# Editing a minibinder against a Microbacterium HPF/RaiA family protein

The target is an HPF/RaiA family ribosome-associated protein from Microbacterium: MPVTVHTNFHTPAQADSVVRVLQQLTTELKHVEWRVSDHRSVAFSTRRTLFAGPADVRVVATPMSEGGSDVRIALQSPTRRRTTSTAADRLSERIQRALG

The starting binder has 65 residues and three helices: MSDEEIALEFIEEALEKLKEKGRSAASIILAIALALIALRYIDGPSEETEKLLDEVFEEIRKSKS

The site is a largely hydrophobic surface formed by the target's strands (Phe9, Phe44, Val57, Val59, Ile73, Leu75) and flanking helices (Leu22, Leu25, Leu91, Ile95, Leu99), with Glu28, Arg81 and Arg94 around the edge. Binder helix 2 lies along the middle, helix 1 runs past target Glu28 and His31, and helix 3 meets the target's C-terminal helix. All structures and effects here come from computation, and none has been measured experimentally.

Each candidate is made from, and compared with, the baseline, meaning the best design so far.

## Candidate 1: K17I

With K17I, the binder is predicted to hold the target far less firmly. Binder Lys17, on helix 1, forms a salt bridge with target Glu28. Isoleucine has no charge to offer, and the variant finds no reliable binding pose. Losing the lysine may be especially costly because binder Glu20 also sits near that negative charge.

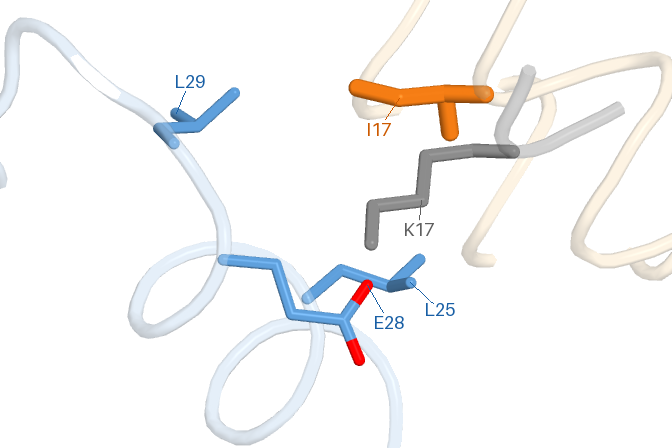
K17I beside target Leu25, Glu28 and Leu29, with the old side chain in gray, the new one in orange and target residues in blue. In every panel, a dashed line is a polar contact in that particular model; the discussion ignores those that don't recur across predictions.

## Candidate 2: A25L/I28L

A25L/I28L is a probable impairment to modelled binding. Both helix 2 positions start at the fringe: Ala25 grazes target Thr11, Ala13 and Val18, and Ile28 just reaches target Leu99. The variant cannot be placed with confidence, and such light contacts do not explain why or single out either edit.

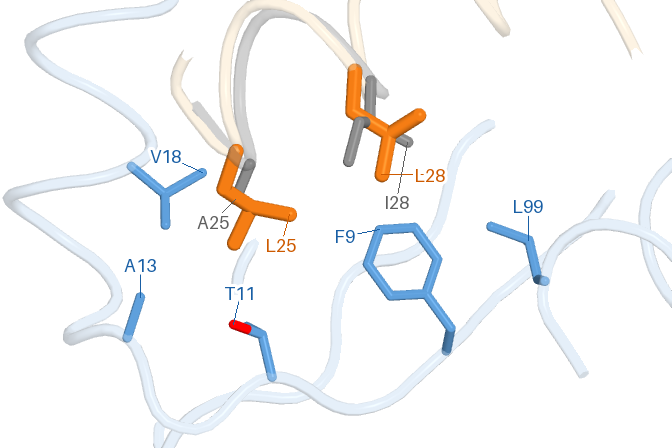
A25L/I28L with target Phe9, Thr11, Ala13, Val18 and Leu99.

## Candidate 3: L39E

The model says L39E greatly weakens the interface. Binder Leu39, late in helix 2, rests against target Leu91. No dependable pose emerges for the glutamate variant, plausibly because a carboxylate would have to shed water beside a hydrophobic side chain that offers nothing in return.

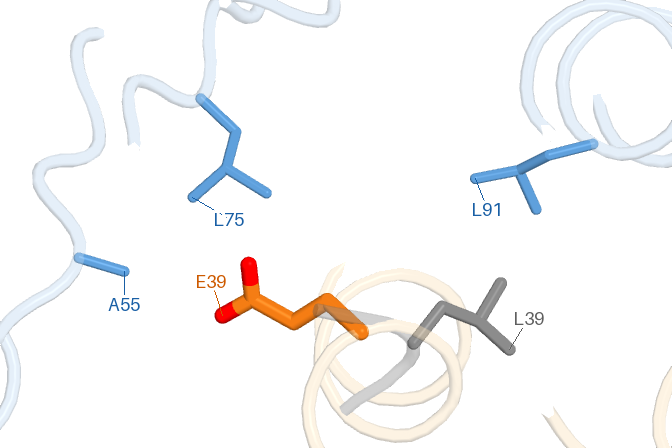
L39E, laid onto the baseline pose, with target Ala55, Leu75 and Leu91.

## Candidate 4: L36S/R40L

Next to the baseline, the L36S/R40L variant is predicted to bind better. On helix 2, Leu36 touches target Leu91, while Arg40 lies against target Leu75 and Ser77 and hydrogen-bonds to the latter. Afterwards, binder Ser36 touches both of those leucines, and Leu40 trades the hydrogen bond for added contact with target Leu91.

Elsewhere, binder Asp3 gains a salt bridge to target Arg81, and binder Ala25 and Ile28 meet target Thr11 and Phe9, though binder Lys64 loses its hydrogen bond to the backbone of target Leu99. Leucine at 40 probably suits these nonpolar neighbors, but neither edit is tested alone. Both carry forward into the new baseline.

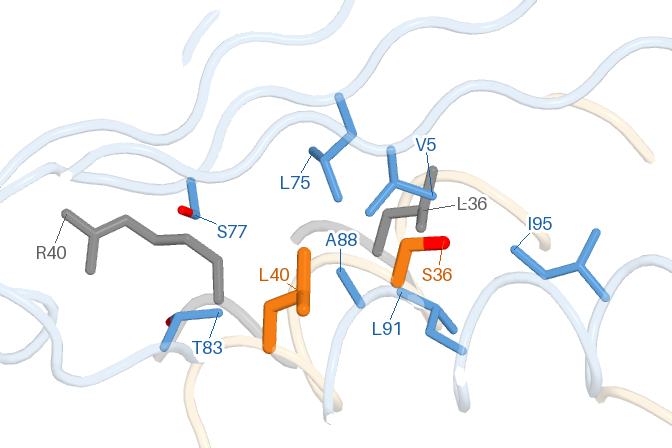
L36S/R40L with nearby target residues, including Leu75, Ser77, Leu91 and Ile95.

## Candidate 5: D3E/L39I

Given D3E/L39I, predicted binding stays about level. Asp3 on helix 1 touches target Phe51 and pairs with target Arg81, whereas Glu3 keeps no stable contact. Binder Leu39 now meets target Leu91 and Arg94, and Ile39 retains Leu91. This suggests that the salt bridge is dispensable here and that position 39 accepts another aliphatic residue. Neither edit is kept.

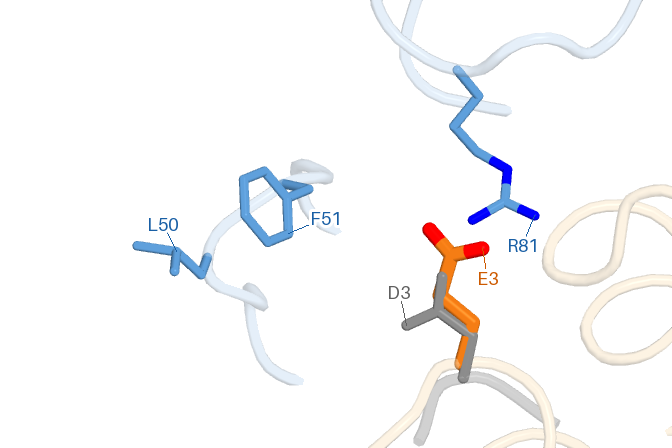
D3E with target Leu50, Phe51 and Arg81.

## Candidate 6: A25I/I37M

With A25I/I37M, the binder is expected to grip the target less firmly. On helix 2, Ile25 adds target Phe9 to alanine's contact with Thr11, and Met37 adds target Phe44 and Ala55 to isoleucine's Thr46 and Val57. However, binder Ile28, Leu39 and Leu40 lose target Phe9, Leu91 and Leu75, respectively. The larger side chains may win local contacts by unseating the rest of the helix.

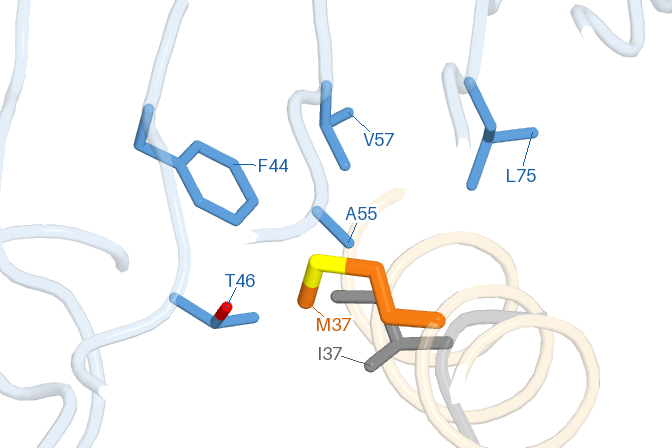
I37M with target Phe44, Thr46, Ala55, Val57 and Leu75.

## Candidate 7: A26L/Y41F

For A26L/Y41F, the prediction is a large impairment. On helix 2, Ala26 fits against target Val21 and Leu22. Binder Tyr41 touches target Phe51, Ala55 and Pro78, hydrogen-bonds to the Ala55 backbone, and uses its own backbone to bond with target Arg81. The variant has no convincing pose. Leucine may crowd the target helix, and phenylalanine lacks the hydroxyl, but their effects cannot be separated.

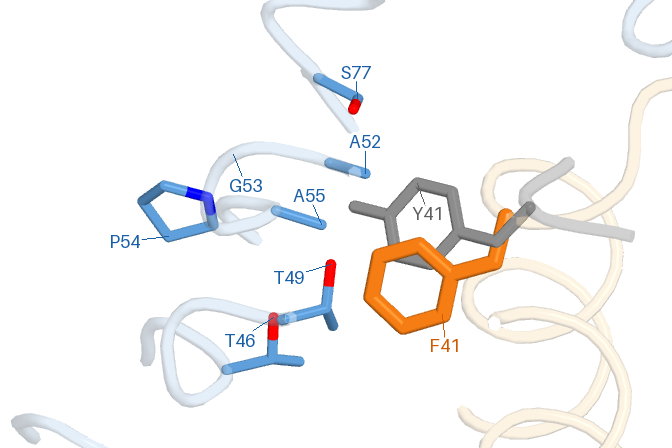
Y41F with nearby target residues, including Thr46, Pro54, Ala55 and Ser77.

## Candidate 8: F10I/S36K

According to the model, F10I/S36K severely weakens the interface. Phe10 on helix 1 lies against target His31 and Thr46, and binder Ser36 faces target Leu75 and Leu91. The variant's placement is uncertain. Removing a broad aromatic surface could be responsible, as could putting a charge between leucines.

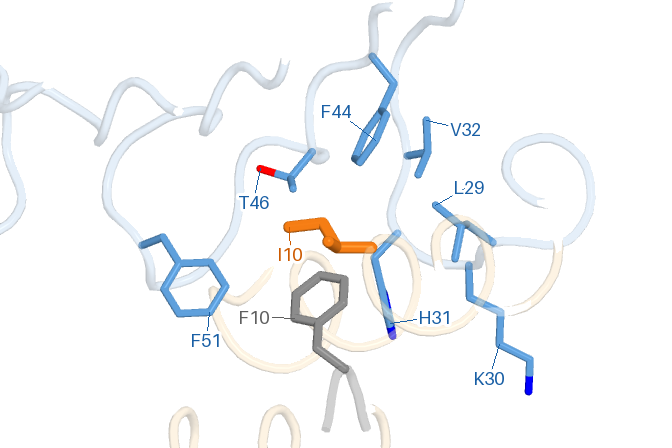
F10I, laid onto the baseline pose, with target residues including His31, Phe44, Thr46 and Phe51.

## Candidate 9: A33L

Compared with the baseline, the A33L variant is computed to bind far worse. Ala33 sits in the middle of helix 2, against target Val57, and the leucine version yields no trustworthy complex. Both residues are nonpolar, so size is the likely problem: the helix seems to pass too close to the sheet to fit leucine.

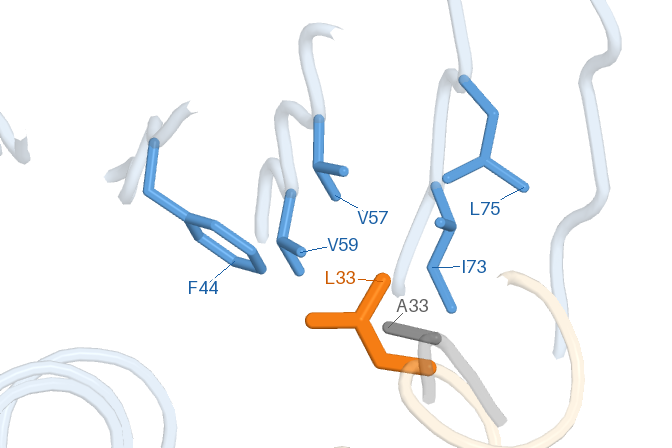
A33L with target Phe44, Val57, Val59, Ile73 and Leu75.

## Candidate 10: F57I

Modelled binding drops with F57I. Phe57 on helix 3 covers target Arg94, Ile95 and Ala98, while Ile57 exchanges Ala98 for target Leu91. Binder Ile37, Leu39 and Ile60 pick up contacts, but binder Ile28 and Ile32 lose target Phe9 and Leu99, and binder Asp3 loses its salt bridge. The flat ring probably seats the bundle better than a branched side chain does.

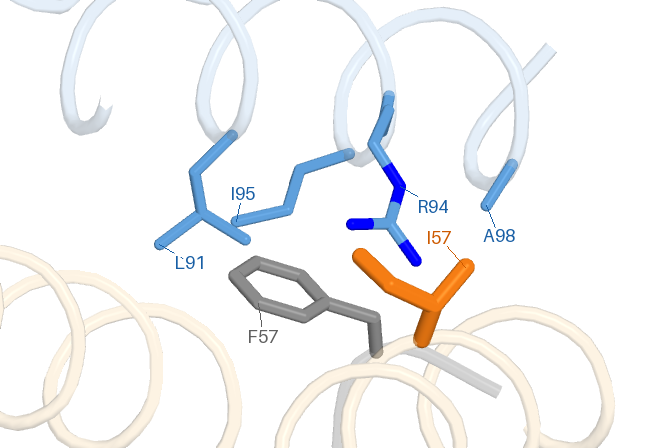
F57I with target Leu91, Arg94, Ile95 and Ala98.

## Candidate 11: M1F/I42E

With M1F/I42E, the binder's predicted hold is much looser. Binder Met1 only brushes target Leu50, and Ile42, in the loop after helix 2, hardly reaches target Arg81. Glutamate near arginine looks attractive on paper, yet no clear pose results. The original contacts do not explain a loss this large.

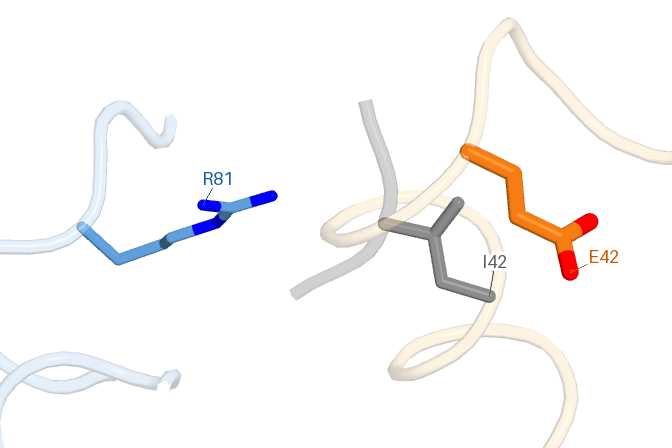
I42E, laid onto the baseline pose, with target Arg81.

## Candidate 12: I42V/D43Y

I42V/D43Y comes out as a probable major impairment in the model. Both binder loop residues make only glancing contact with target Arg81 in the baseline, and the variant does not settle reliably on the target. The loop's own shape may matter, but the contacts leave the cause open.

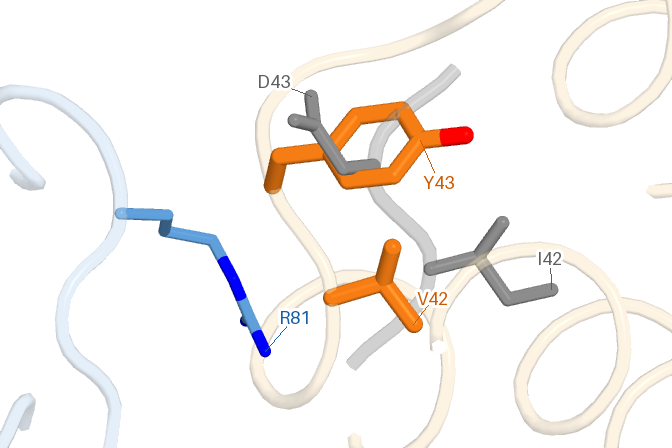
I42V/D43Y with target Arg81.

## Candidate 13: Y41A

The model says Y41A greatly strengthens the interface. At the end of helix 2, Tyr41 contacts target Phe51, Ala55 and Pro78, with hydrogen bonds to target Ala55 and Arg81. Ala41 keeps only Phe51.

The gains appear on helix 1: Ile6 reaches target His31, Ala7 meets target Phe51, and Asp3 switches its salt bridge from target Arg81 to Arg80. Binder Ile37 and Leu40 give up target Thr46 and Leu75. Removing the ring probably lets the target's loops settle differently around the binder, so even a well-connected side chain can be in the way. Y41A joins L36S/R40L in the baseline.

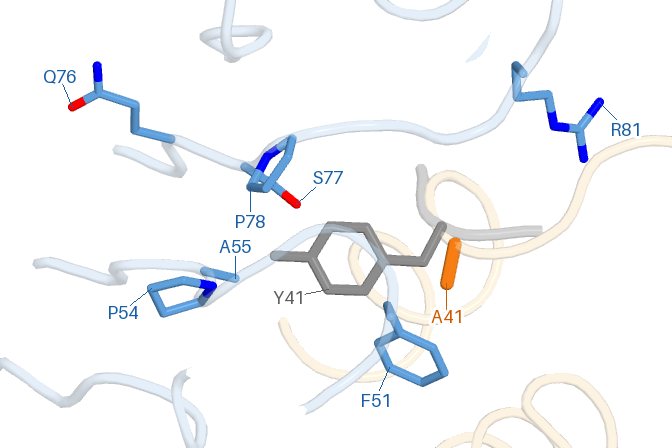
Y41A with nearby target residues, including Phe51, Ala55, Pro78 and Arg81.

## Candidate 14: L40R/A41W

Next to this baseline, the L40R/A41W variant is expected to bind far worse. Binder Leu40 now nestles against target Val3, Thr79 and Leu91, with its backbone hydrogen-bonded to target Thr79 and Arg80. Binder Ala41 touches target Phe51. The variant lacks a credible pose, perhaps because the added charge and bulk disrupt this close fit at the helix end.

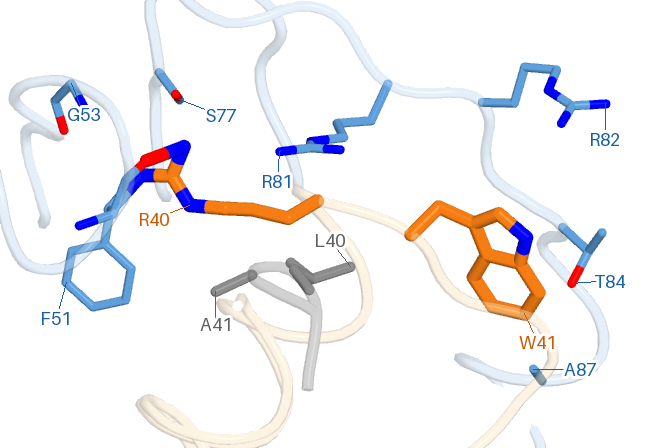
L40R/A41W with nearby target residues, including Phe51, Ser77, Arg81 and Arg82.

## Candidate 15: D3Y/E13M

Given D3Y/E13M, computed binding drops sharply. On helix 1, Asp3 touches target Phe51 and pairs with target Arg80, while Glu13 leans on target Leu29. The edits remove two negative charges, and the complex becomes uncertain. The salt bridge may contribute, but candidate 5 loses the earlier one without evident cost, so it is not a secure explanation.

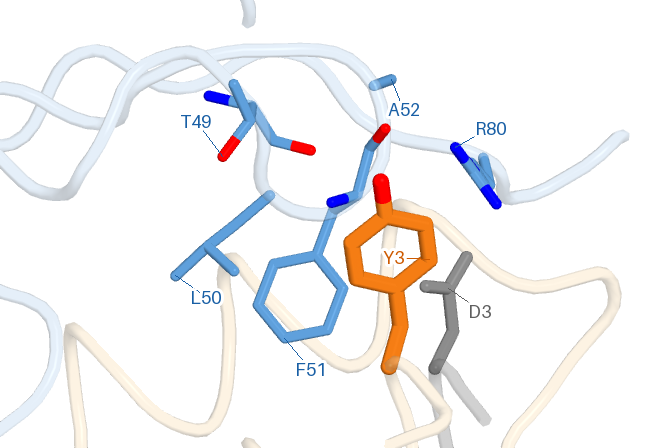
D3Y, laid onto the baseline pose, with target residues including Leu50, Phe51 and Arg80.

## Candidate 16: S36I/L39E

With S36I/L39E, the modelled binder holds the target much less firmly. Binder Ser36 touches target Leu91, while binder Leu39 lies along target Arg81 and Arg94 and bonds to Arg81 through its backbone. Despite those nearby positive charges, no well-defined pose appears. This echoes L39E alone in candidate 3, although isoleucine at 36 may add to the damage.

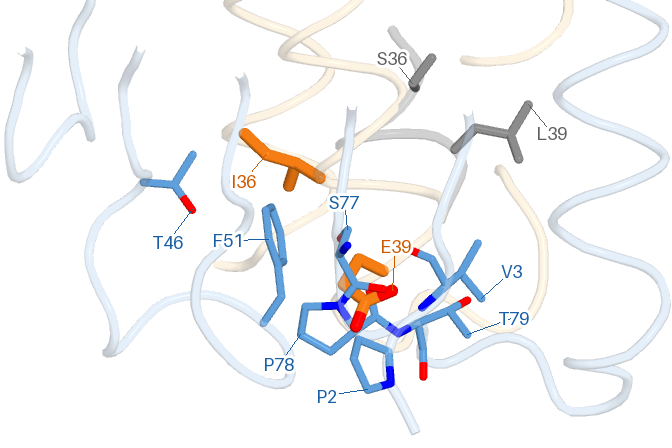
S36I/L39E, laid onto the baseline pose, with target residues including Val3, Phe51, Ser77 and Thr79.

## Candidate 17: I37K

The forecast for I37K is a severe impairment. Ile37 on helix 2 sits among target Phe51, Ala55 and Leu75. The lysine variant cannot be positioned reliably, most likely because it would bury a charge in a nonpolar pocket with no acidic partner.

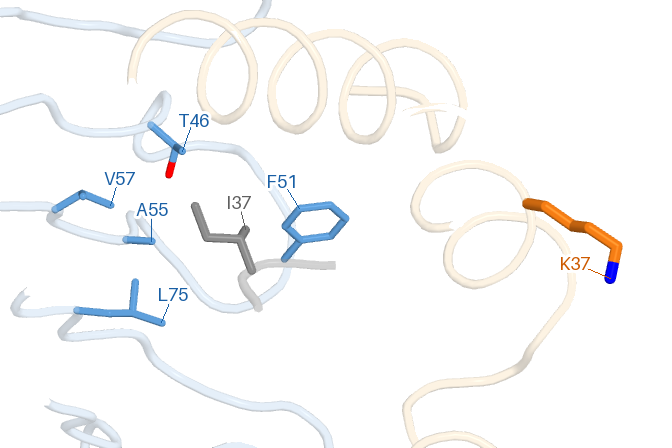
I37K, laid onto the baseline pose, with target Thr46, Phe51, Ala55, Val57 and Leu75.

## Candidate 18: S36I/L40R

In the model, S36I/L40R greatly weakens the interface. Binder Ile36 contacts target Val5, Leu75 and Ile95 in place of serine's Leu91. Binder Arg40 keeps only target Val3, losing leucine's packing with Thr79 and Leu91 and the backbone hydrogen bonds to Thr79 and Arg80.

Binder Glu50 gains a salt bridge to target Arg94, but binder Asp3 parts from target Arg80, and binder Ile6 from target Leu50 and Phe51. This pair roughly reverses candidate 4, which supports a small residue at 36 combined with leucine at 40.

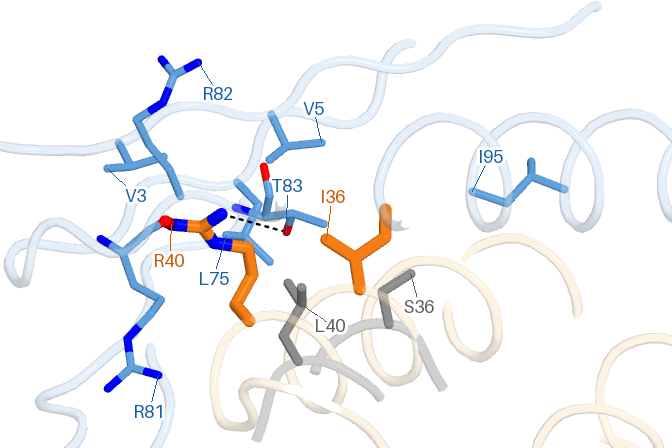
S36I/L40R with nearby target residues, including Val3, Val5, Leu75 and Ile95.

## Candidate 19: A26E/I42M

Against the baseline, the A26E/I42M variant is predicted to bind far worse. Binder Ala26 faces target Val21 and Leu22, and the backbone of binder Ile42 hydrogen-bonds to target Arg81. No firm pose is found. Methionine could in principle keep a backbone bond, so glutamate against a hydrophobic patch is the likelier culprit, though neither edit is isolated.

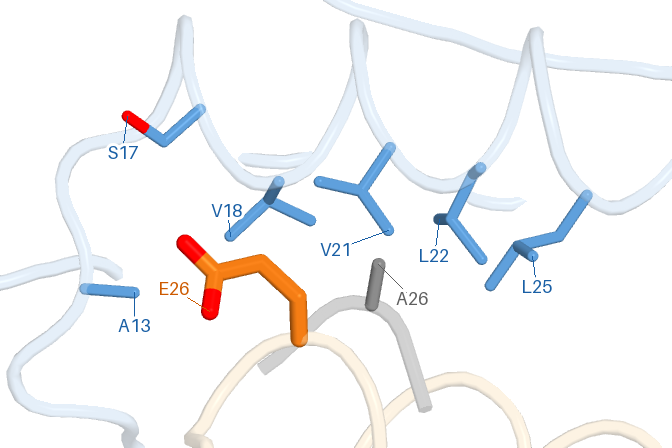
A26E with nearby target residues, including Val18, Val21, Leu22 and Leu25.

## The final design and what the target wants

The best design overall carries L36S/R40L/Y41A: MSDEEIALEFIEEALEKLKEKGRSAASIILAIALASIALLAIDGPSEETEKLLDEVFEEIRKSKS

It is predicted to bind far better than the starting binder, and its interface is modelled with confidence.

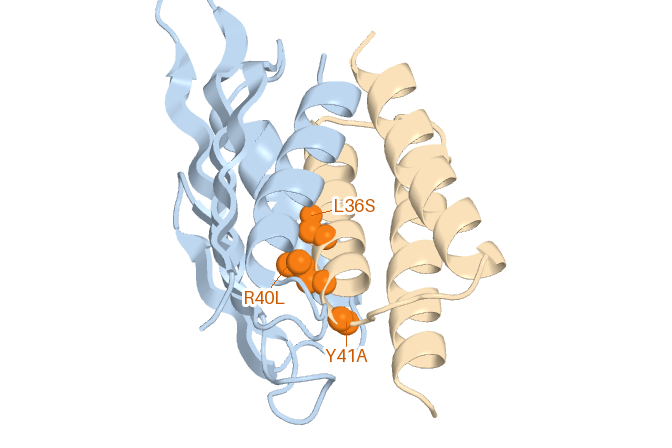
The final complex, with the target in pale blue, the binder in pale orange and the L36S/R40L/Y41A side chains as orange spheres.

The predictions favor a hydrophobic face on binder helix 2, where Ile29, Leu30, Ile32 and Ile37 cover the target's sheet and neighboring side chains. They favor aliphatic residues at binder positions 39 and 40, with Leu40 paired with Ser36. Small residues matter too: single edits support alanine at 33 and 41, while the case for Ala26 rests on paired edits. In the favored arrangement, the binder backbone at 39, 40 and 42 hydrogen-bonds to the target loop from Thr79 to Arg81.

On the flanks, the predictions favor binder Lys17 opposite target Glu28, an aromatic Phe57 against the target's C-terminal helix and, less certainly, Phe10 beside target His31. They disfavor lysine at binder position 37, glutamate at 39, added bulk where helix 2 approaches the target closely, and every tested pair that alters the loop at 42. Above all, they favor side chains that let the whole binder seat well, even when a larger one would make more contacts of its own.